The starting design was a nanobody modelled against an SRPBCC domain-containing protein from a yeast. Its CDR3 lay across the target's strands, while CDR2 and the framework reached toward an adjoining loop. Structures and effects on binding were all computed, and none was measured.

Target: MPTITAEIIINGKPEKVREHFLKLENHSNWNPFFTKVSMYKKKDATATEVQPGDRLEIEMKPEGWSSSTMMYPRVLANTVTEFVWKGDLIFSWIFSGTHSFVFMPQANDEGKIAYTRLVQSETFSGVLVPLLTWMGLFSSTEKSFHALNEALKEQVEQLE

Starting nanobody: QVQLVESGGGLVQAGGSLRLSCAASGSNPSFAFMGWYRQAPGKQRELVAVIDSNGKTFYADSVEGRSTISSDNAKNTVYLQLSSLKPEDTAVYYCNAQREPHATDDDHNSYWGQGTQVTVSS

The two are predicted to dock like this:
């Protein structure tokens, strides 16, 4: 199962980076990869935060593609250290992607937690992976991850 | 598959010390770091200390100088020594193990224990 990973160091504490990312409706303002992010279906209607089991509505525009695509991934984890979702094309055996954001604490020269090592990754599986790889899935995805990471860095750092 | 079991919590007087332990069992995953978080009533869970796979340690400002994290890799165990405890350190302390977010077939990269209560009386 192929995996694509991109990371960046952000001058902001992990809780600040995560808090900014989880303002789902704001993604359309800054995120070049996910041009719309919203709650699609809540597992618990009374919950105020995204929870495992929730489904998101995401408009995705990969780098180099002429049009966007809608997906409705299911959230697998939302903790202080990670945000993870999984999206399938029809069924997971056809095509599936598990997308993760890990907010790793990083110390400054004084040993204090002042930075975030943001690691964005996705693991792909299913029978369509070879075809989509041949069509440029890996290169387009990697570029999109870097663009998202840079944009999030700029968002967080302009607030510090 | 991975289970984290915390121990060492309890009731302690202000100014005292406590040593928390977290043992990881189950499958043999690679973790990027292990660490401790805490959650007081009505507050969000906050980082206390982490130790990475190279043994490098990171501490939150709230516990700097009053805590020491260490690991015993042979036993897959992480320890948190808390000293000069204050009533505001009262919280449930959670062990965390964070896998590198790459090529796995698992549904998540983060593992959490059930928590151990630390209560600091004045």
């Amino acid at each position: 199962m192929p995996t694509i990973t991109a990371e960046i160091i952000i001058n902001g504490k992990p809780e600040k980076v995560r808090e900014h990312f989880l303002k789902l409706e704001n993604h359309s303002n800054w995120n070049p990869f996910f041009t719309k992010v919203s709650m699609y279906k809540k597992k618990d209607a009374t919950a105020t935060e995204v929870q495992p089991g929730d489904r998101l509505e995401i408009e995705m525009k990969p780098e180099g593609w002429s049009s966007s695509t809608m997906m409705y991934p299911r959230v697998l984890a939302n903790t202080v250290t990670e945000f993870v979702w999984k999206g399938d094309l029809i069924f997971s055996w056809i095509f599936s992607g598990t997308h993760s954001f890990v907010f790793m604490p990083q110390a400054n020269d004084e040993g204090k937690i002042a930075y975030t090592r943001l690691v964005q990754s996705e693991t792909f599986s299913g029978v369509l992976v070879p075809l989509l790889t041949w069509m440029g899935l890996f290169s387009s995805t990697e570029k999109s991850f870097h663009a998202l990471n840079e944009a999030l860095k700029e968002q967080v750092e302009q607030l510090e | 598959q991975v289970q984290l079991v915390e121990s060492g919590g309890g009731l302690v007087q202000a100014g005292g010390s406590l040593r928390l332990s977290c043992a990881a069992s189950g499958s043999n995953p690679s973790f990027a770091f292990m660490g401790w978080y805490r959650q007081a009533p009505g507050k969000q869970r906050e980082l206390v200390a982490v130790i990475d796979s190279n043994g490098k340690t990171f501490y939150a400002d709230s516990v700097e100088g009053r805590s020491t994290i260490s690991s015993d890799n042979a036993k897959n165990t992480v320890y948190l020594q808390l000293s000069s405890l204050k009533p505001e350190d009262t919280a449930v302390y959670y062990c965390n193990a964070q896998r590198e977010p790459h090529a796995t077939d698992d549904d998540h990269n983060s593992y959490w224990g059930q928590g151990t209560q630390v209560t600091v009386s004045s």

Numbering is sequential along each chain, without an antibody scheme. In the binder's framework, Y37, R45 and W112 gathered around target V80, and D61 paired with target K13.

The first candidate was H102L/H108R/N109I, all in CDR3. H102 had grazed target T5 and S121, H108 had grazed target E82, and the backbone of N109 had hydrogen-bonded to E82. Judged against the starting design, its predicted hold was far looser. No reliable pose emerged, leaving the cause unknown.

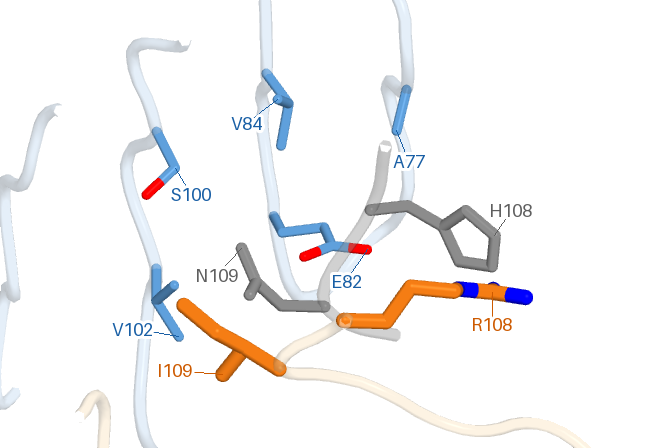
N109I and H108R near target E82, V84 and V102, with old side chains gray, new ones orange and target residues blue. Throughout, dashed lines are the polar contacts of just the one model drawn; the description keeps to bonds found in a majority of the models.

In F33G/E100Q, CDR1 residue F33 had rested on target M104 and P105, and CDR3 residue E100 had formed a salt bridge with target R117. One would expect this variant to bind more weakly than the running best. Neither replacement kept a steady contact, and the lost charge pair may have contributed.

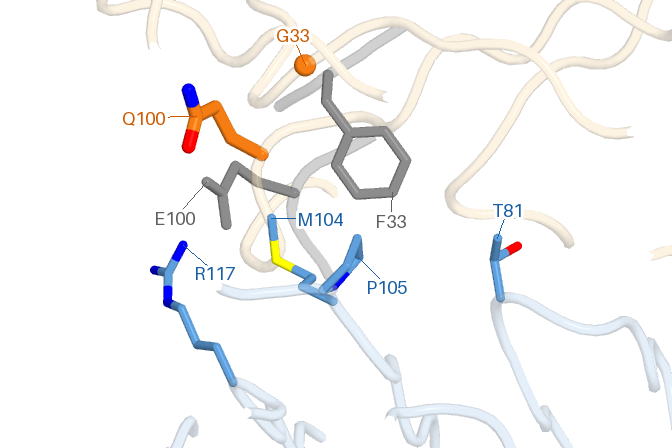
F33G and E100Q near target M104, P105 and R117.

Y59W changed a CDR2 tyrosine that had only brushed the target's G111–I113 loop. In the model it looked like an improvement, and it was carried forward. The tryptophan packed on target E110, G111 and K112, and its backbone hydrogen-bonded to those of G111 and I113. The broader ring probably seated the two main chains together.

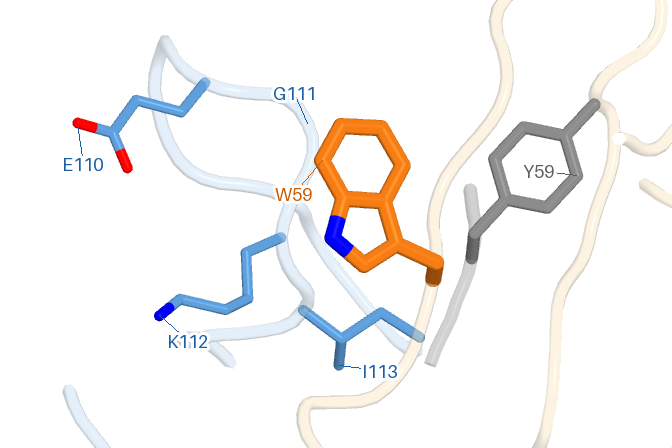
Y59W beside target E110, G111, K112 and I113.

Next came T57M/E100D, at a threonine grazing target G111 and the glutamate paired with target R117. Relative to the running best, predicted affinity was lowered. M57 still only grazed, and D100 kept the salt bridge, so charge alone seemed insufficient, although either edit could have been responsible.

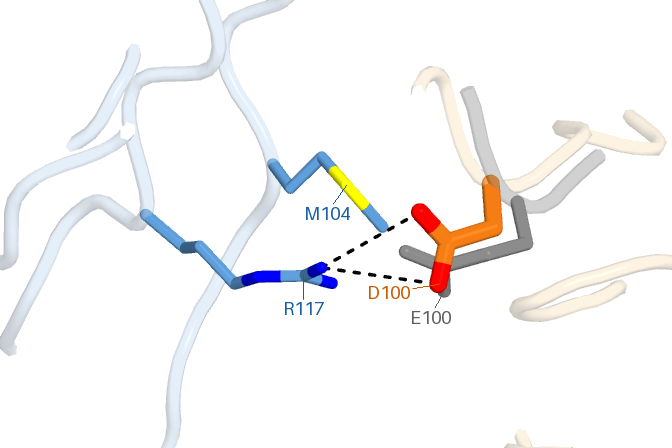
E100D near target M104 and R117.

H102G/D105H altered a CDR3 histidine that skimmed target T5 and an aspartate by then without a steady partner. The model suggested that this pair plausibly bound better, and both edits were kept. G102 and H105 touched the strands around target T3 only lightly, which explained little. Glycine may have let the loop settle more easily.

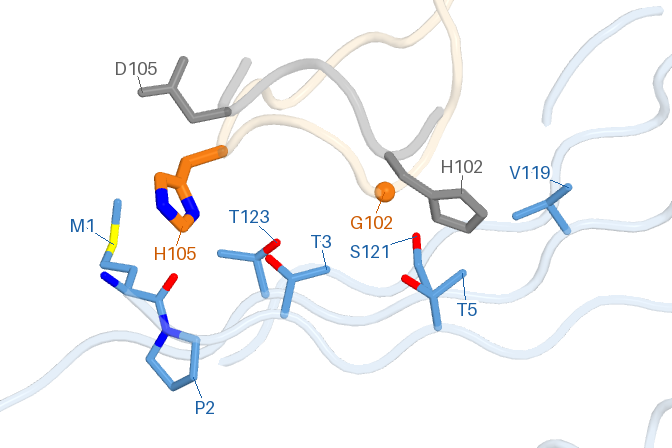
H102G and D105H near target T3, T5, S121 and T123.

W59R/D107Y replaced the tryptophan on the target's loop and a CDR3 aspartate lying against target L76. After these edits, the binder was predicted to hold more loosely. R59 kept the backbone bonds and added a hydrogen bond to the backbone of target E110, but lost the ring's packing. Y107 spread onto target V84 and T98, apparently without compensating.

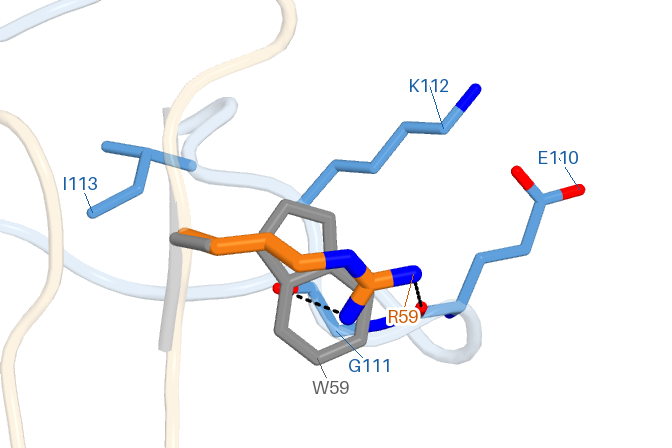
W59R beside target E110 to I113.

In P101L/H108E, the proline had sat on target V102, M104 and V119, and the histidine had skirted target E82. The computed hold was far looser than the running best's. No dependable pose remained to inspect, though proline's rigidity may have been shaping CDR3.

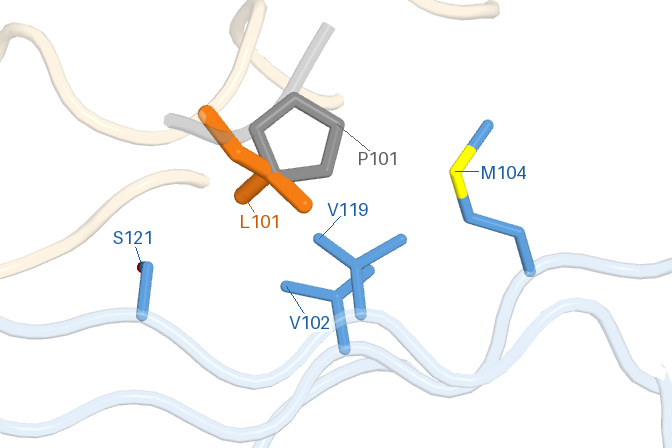
P101L near target V102, M104 and V119.

T57L/E100L revisited the threonine near target G111 and the glutamate that paired with target R117 while lying close to the like-charged E7. Weaker binding was expected. L57 added nothing, and L100 packed on target M104, seemingly a poor exchange for the salt bridge.

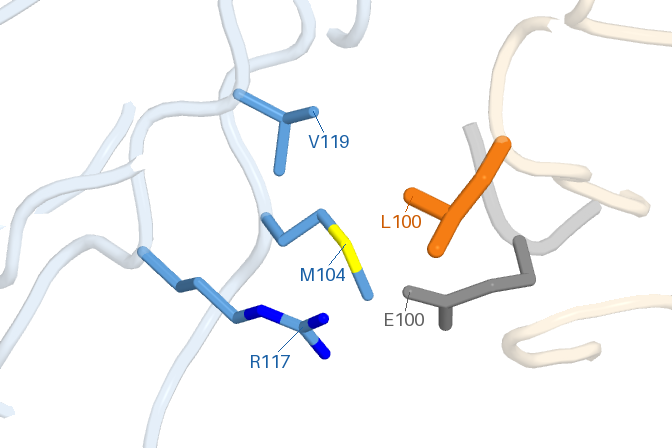
E100L near target M104, R117 and V119.

F58M/N109Y changed a CDR2 ring resting on target A107 and I113, and an asparagine that hydrogen-bonded to target E82 and touched V102. The prediction looked like a step forward, and the pair joined the running best. Flexible M58 also reached target P105 and Q106, while Y109 kept the backbone bond and the V102 contact. The wider packing may have helped, but neither edit was tested alone.

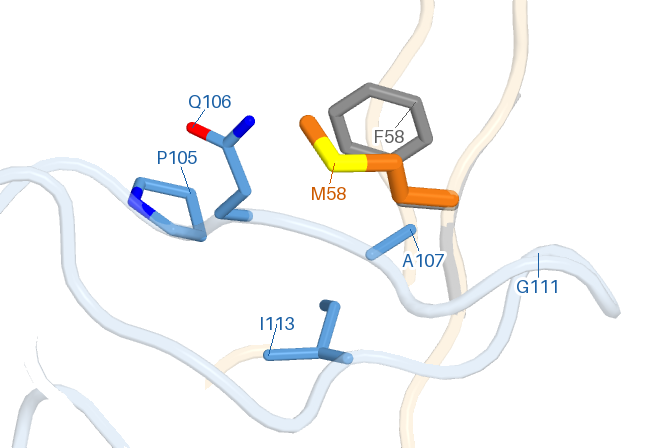
F58M near target P105, Q106, A107 and I113.

M58V/Q98R replaced that methionine and a CDR3 glutamine lying on target M104. Predicted affinity fell sharply. V58 kept the same partners and R98 lay on target T81 and V102, but binder W59 lost part of its grip. A branched side chain next door might have disturbed it.

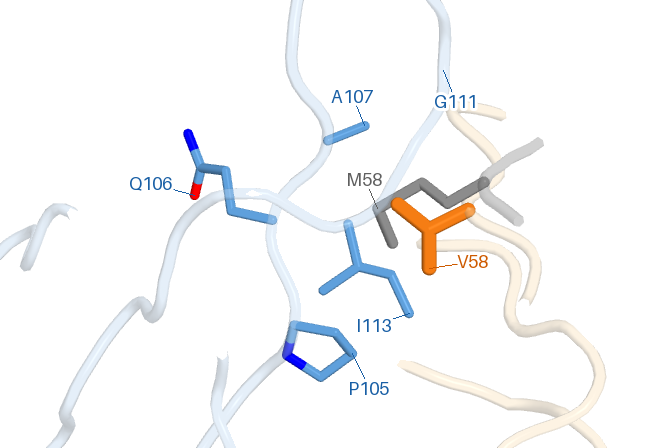
M58V near target P105, Q106, A107 and I113.

F33H/Y109F/S110V altered the ring on target M104 and P105, the tyrosine bonded through its backbone to target E82, and a serine hydrogen-bonded to target T81. By the model's account, it plausibly bound far worse. H33 kept its packing, but F109 and V110 lost both hydrogen bonds, suggesting that this end of CDR3 had been displaced.

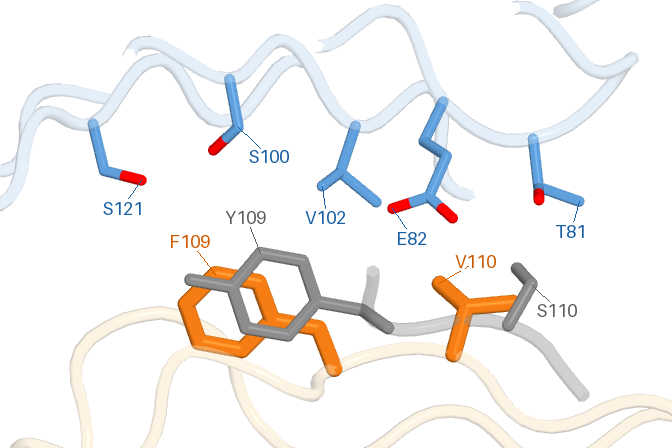
Y109F and S110V near target T81, E82 and V102.

E100A/A103Y changed the partner of target R117 and a CDR3 alanine then lacking steady contact. The resulting binder was predicted to hold less tightly. Y103 reached target M1 and T123, while A100 had no steady partner. Added packing again seemed not to replace the charge pair.

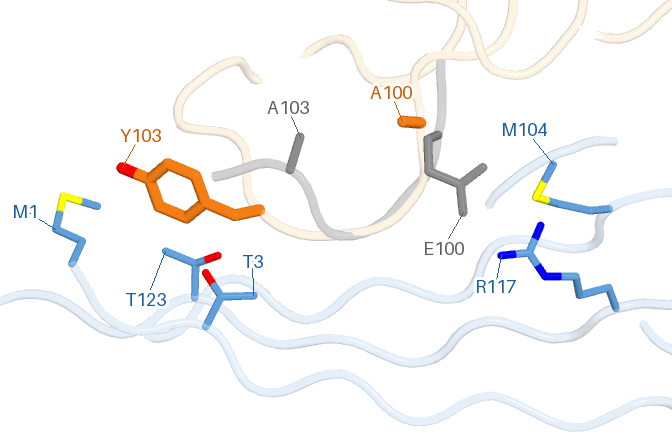
E100A and A103Y near target M1, R117 and T123.

M58V/P101L combined edits to the methionine spanning target P105 to I113 and the proline on target V102, M104 and V119. Against the running best, its modelled hold was much looser. L101 lost steady contact, V58 retained only target A107 and I113, and binder W59 again lost packing. Both positions may have contributed.

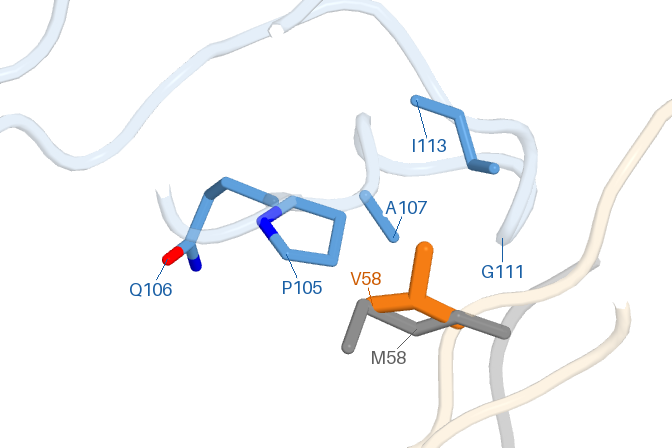
M58V beside target P105, A107 and I113.

In F33D/D106E, the ring had covered target M104 and P105, while the CDR3 aspartate had no steady partner. One would expect about equally tight binding, and the running best stayed. D33 barely reached the old partners and E106 brushed target T98. The ring thus appeared dispensable, pointing to the accompanying edits in the earlier losses involving it.

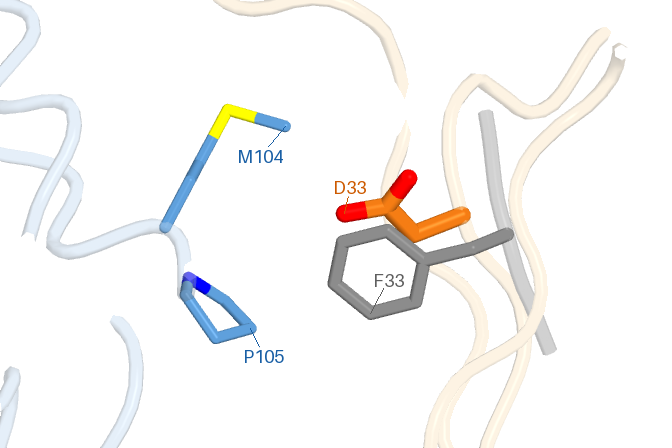
F33D near target M104 and P105.

S110Y alone replaced the serine hydrogen-bonded to target T81. In the prediction, it looked like a large step backward. The tyrosine lay on target E82 without that bond, and binder R45, E64 and H105 lost contacts elsewhere. Its bulk probably shifted the whole binder.

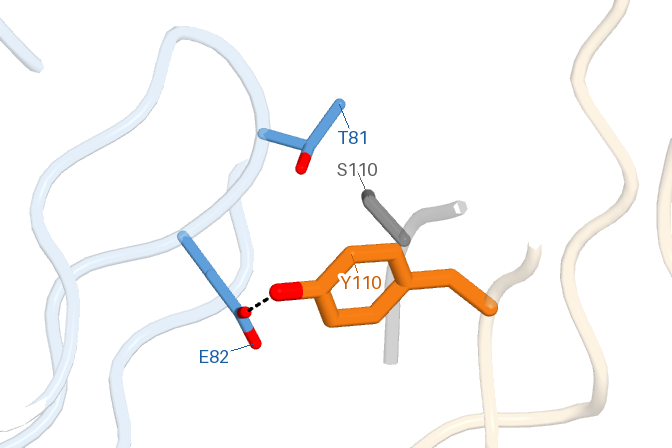
S110Y near target T81 and E82.

W59Q/G102Q/H105W changed the tryptophan on the target's loop, the glycine skimming target T5, and the histidine now resting on target M1. Computed affinity was greatly lowered. Q102 packed on T5 and W105 on target M1 and T123, but Q59 lost both packing and backbone bonds, a likely source of the decline.

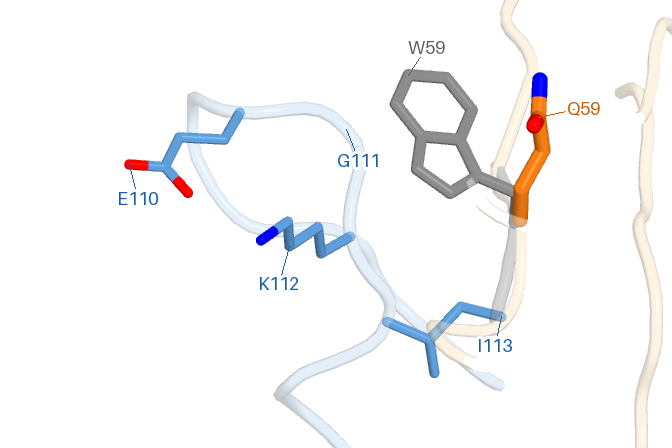
W59Q beside target E110 to I113.

M58P/N96L/S110G replaced the methionine spanning target P105 to I113, a CDR3 asparagine without steady contact, and the serine bonded to target T81. The model indicated that it plausibly bound better, and all three edits were kept. P58 touched only target A107 and I113, L96 packed on T81, and the backbone of G110 hydrogen-bonded to target E82. Glycine may have allowed a closer approach and proline may have steadied CDR2, but their shares could not be separated.

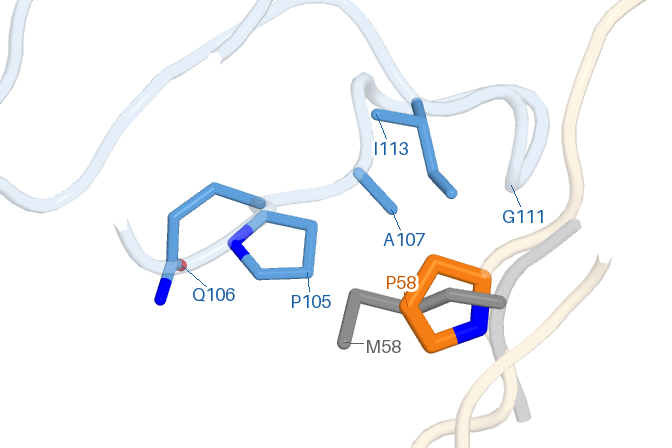
M58P near target A107 and I113.

That candidate was the best overall, carrying M58P in place of the earlier F58M, along with Y59W, N96L, H102G, D105H, N109Y and S110G. It was predicted to bind far better than the start, with a confidently modelled interface.

Final nanobody: QVQLVESGGGLVQAGGSLRLSCAASGSNPSFAFMGWYRQAPGKQRELVAVIDSNGKTPWADSVEGRSTISSDNAKNTVYLQLSSLKPEDTAVYYCLAQREPGATHDDHYGYWGQGTQVTVSS

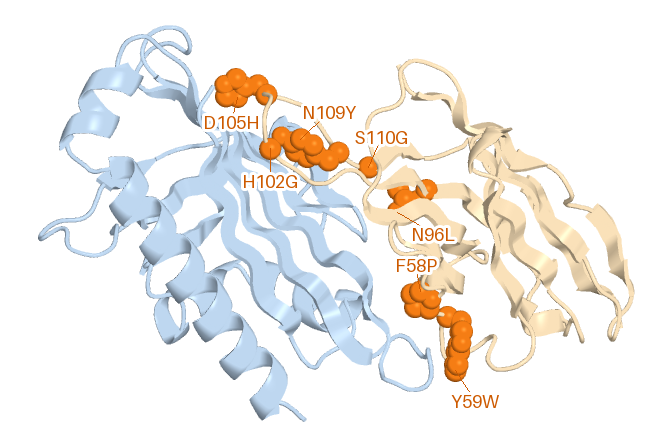
The final complex, with the target pale blue, the binder pale orange and side chains that differ from the start as orange spheres.

The predictions favored a broad aromatic ring at binder position 59, packed on the target's E110–K112 loop and backed by main-chain hydrogen bonds. Beside it, methionine or proline at 58 suited target A107 and I113, whereas valine appeared only in much poorer candidates. Binder D61 and E64 supplied acidic partners for target K13 and K112, and the framework covered target V80 and T81.

In CDR3, the predictions favored glutamate at 100 opposite target R117 and proline at 101 on target V102 and V119. Every candidate replacing either fared worse, though always with another edit present. The best design also had leucine at 96 on target T81, glycine at 102, and histidine at 105 hydrogen-bonded to target T98 and S125. Tyrosine at 109 and a very small residue at 110 accompanied backbone bonds to target E82. The clearest thing to avoid was bulk at 110, and new packing elsewhere did not rescue candidates that gave up the tryptophan or the salt bridge to R117.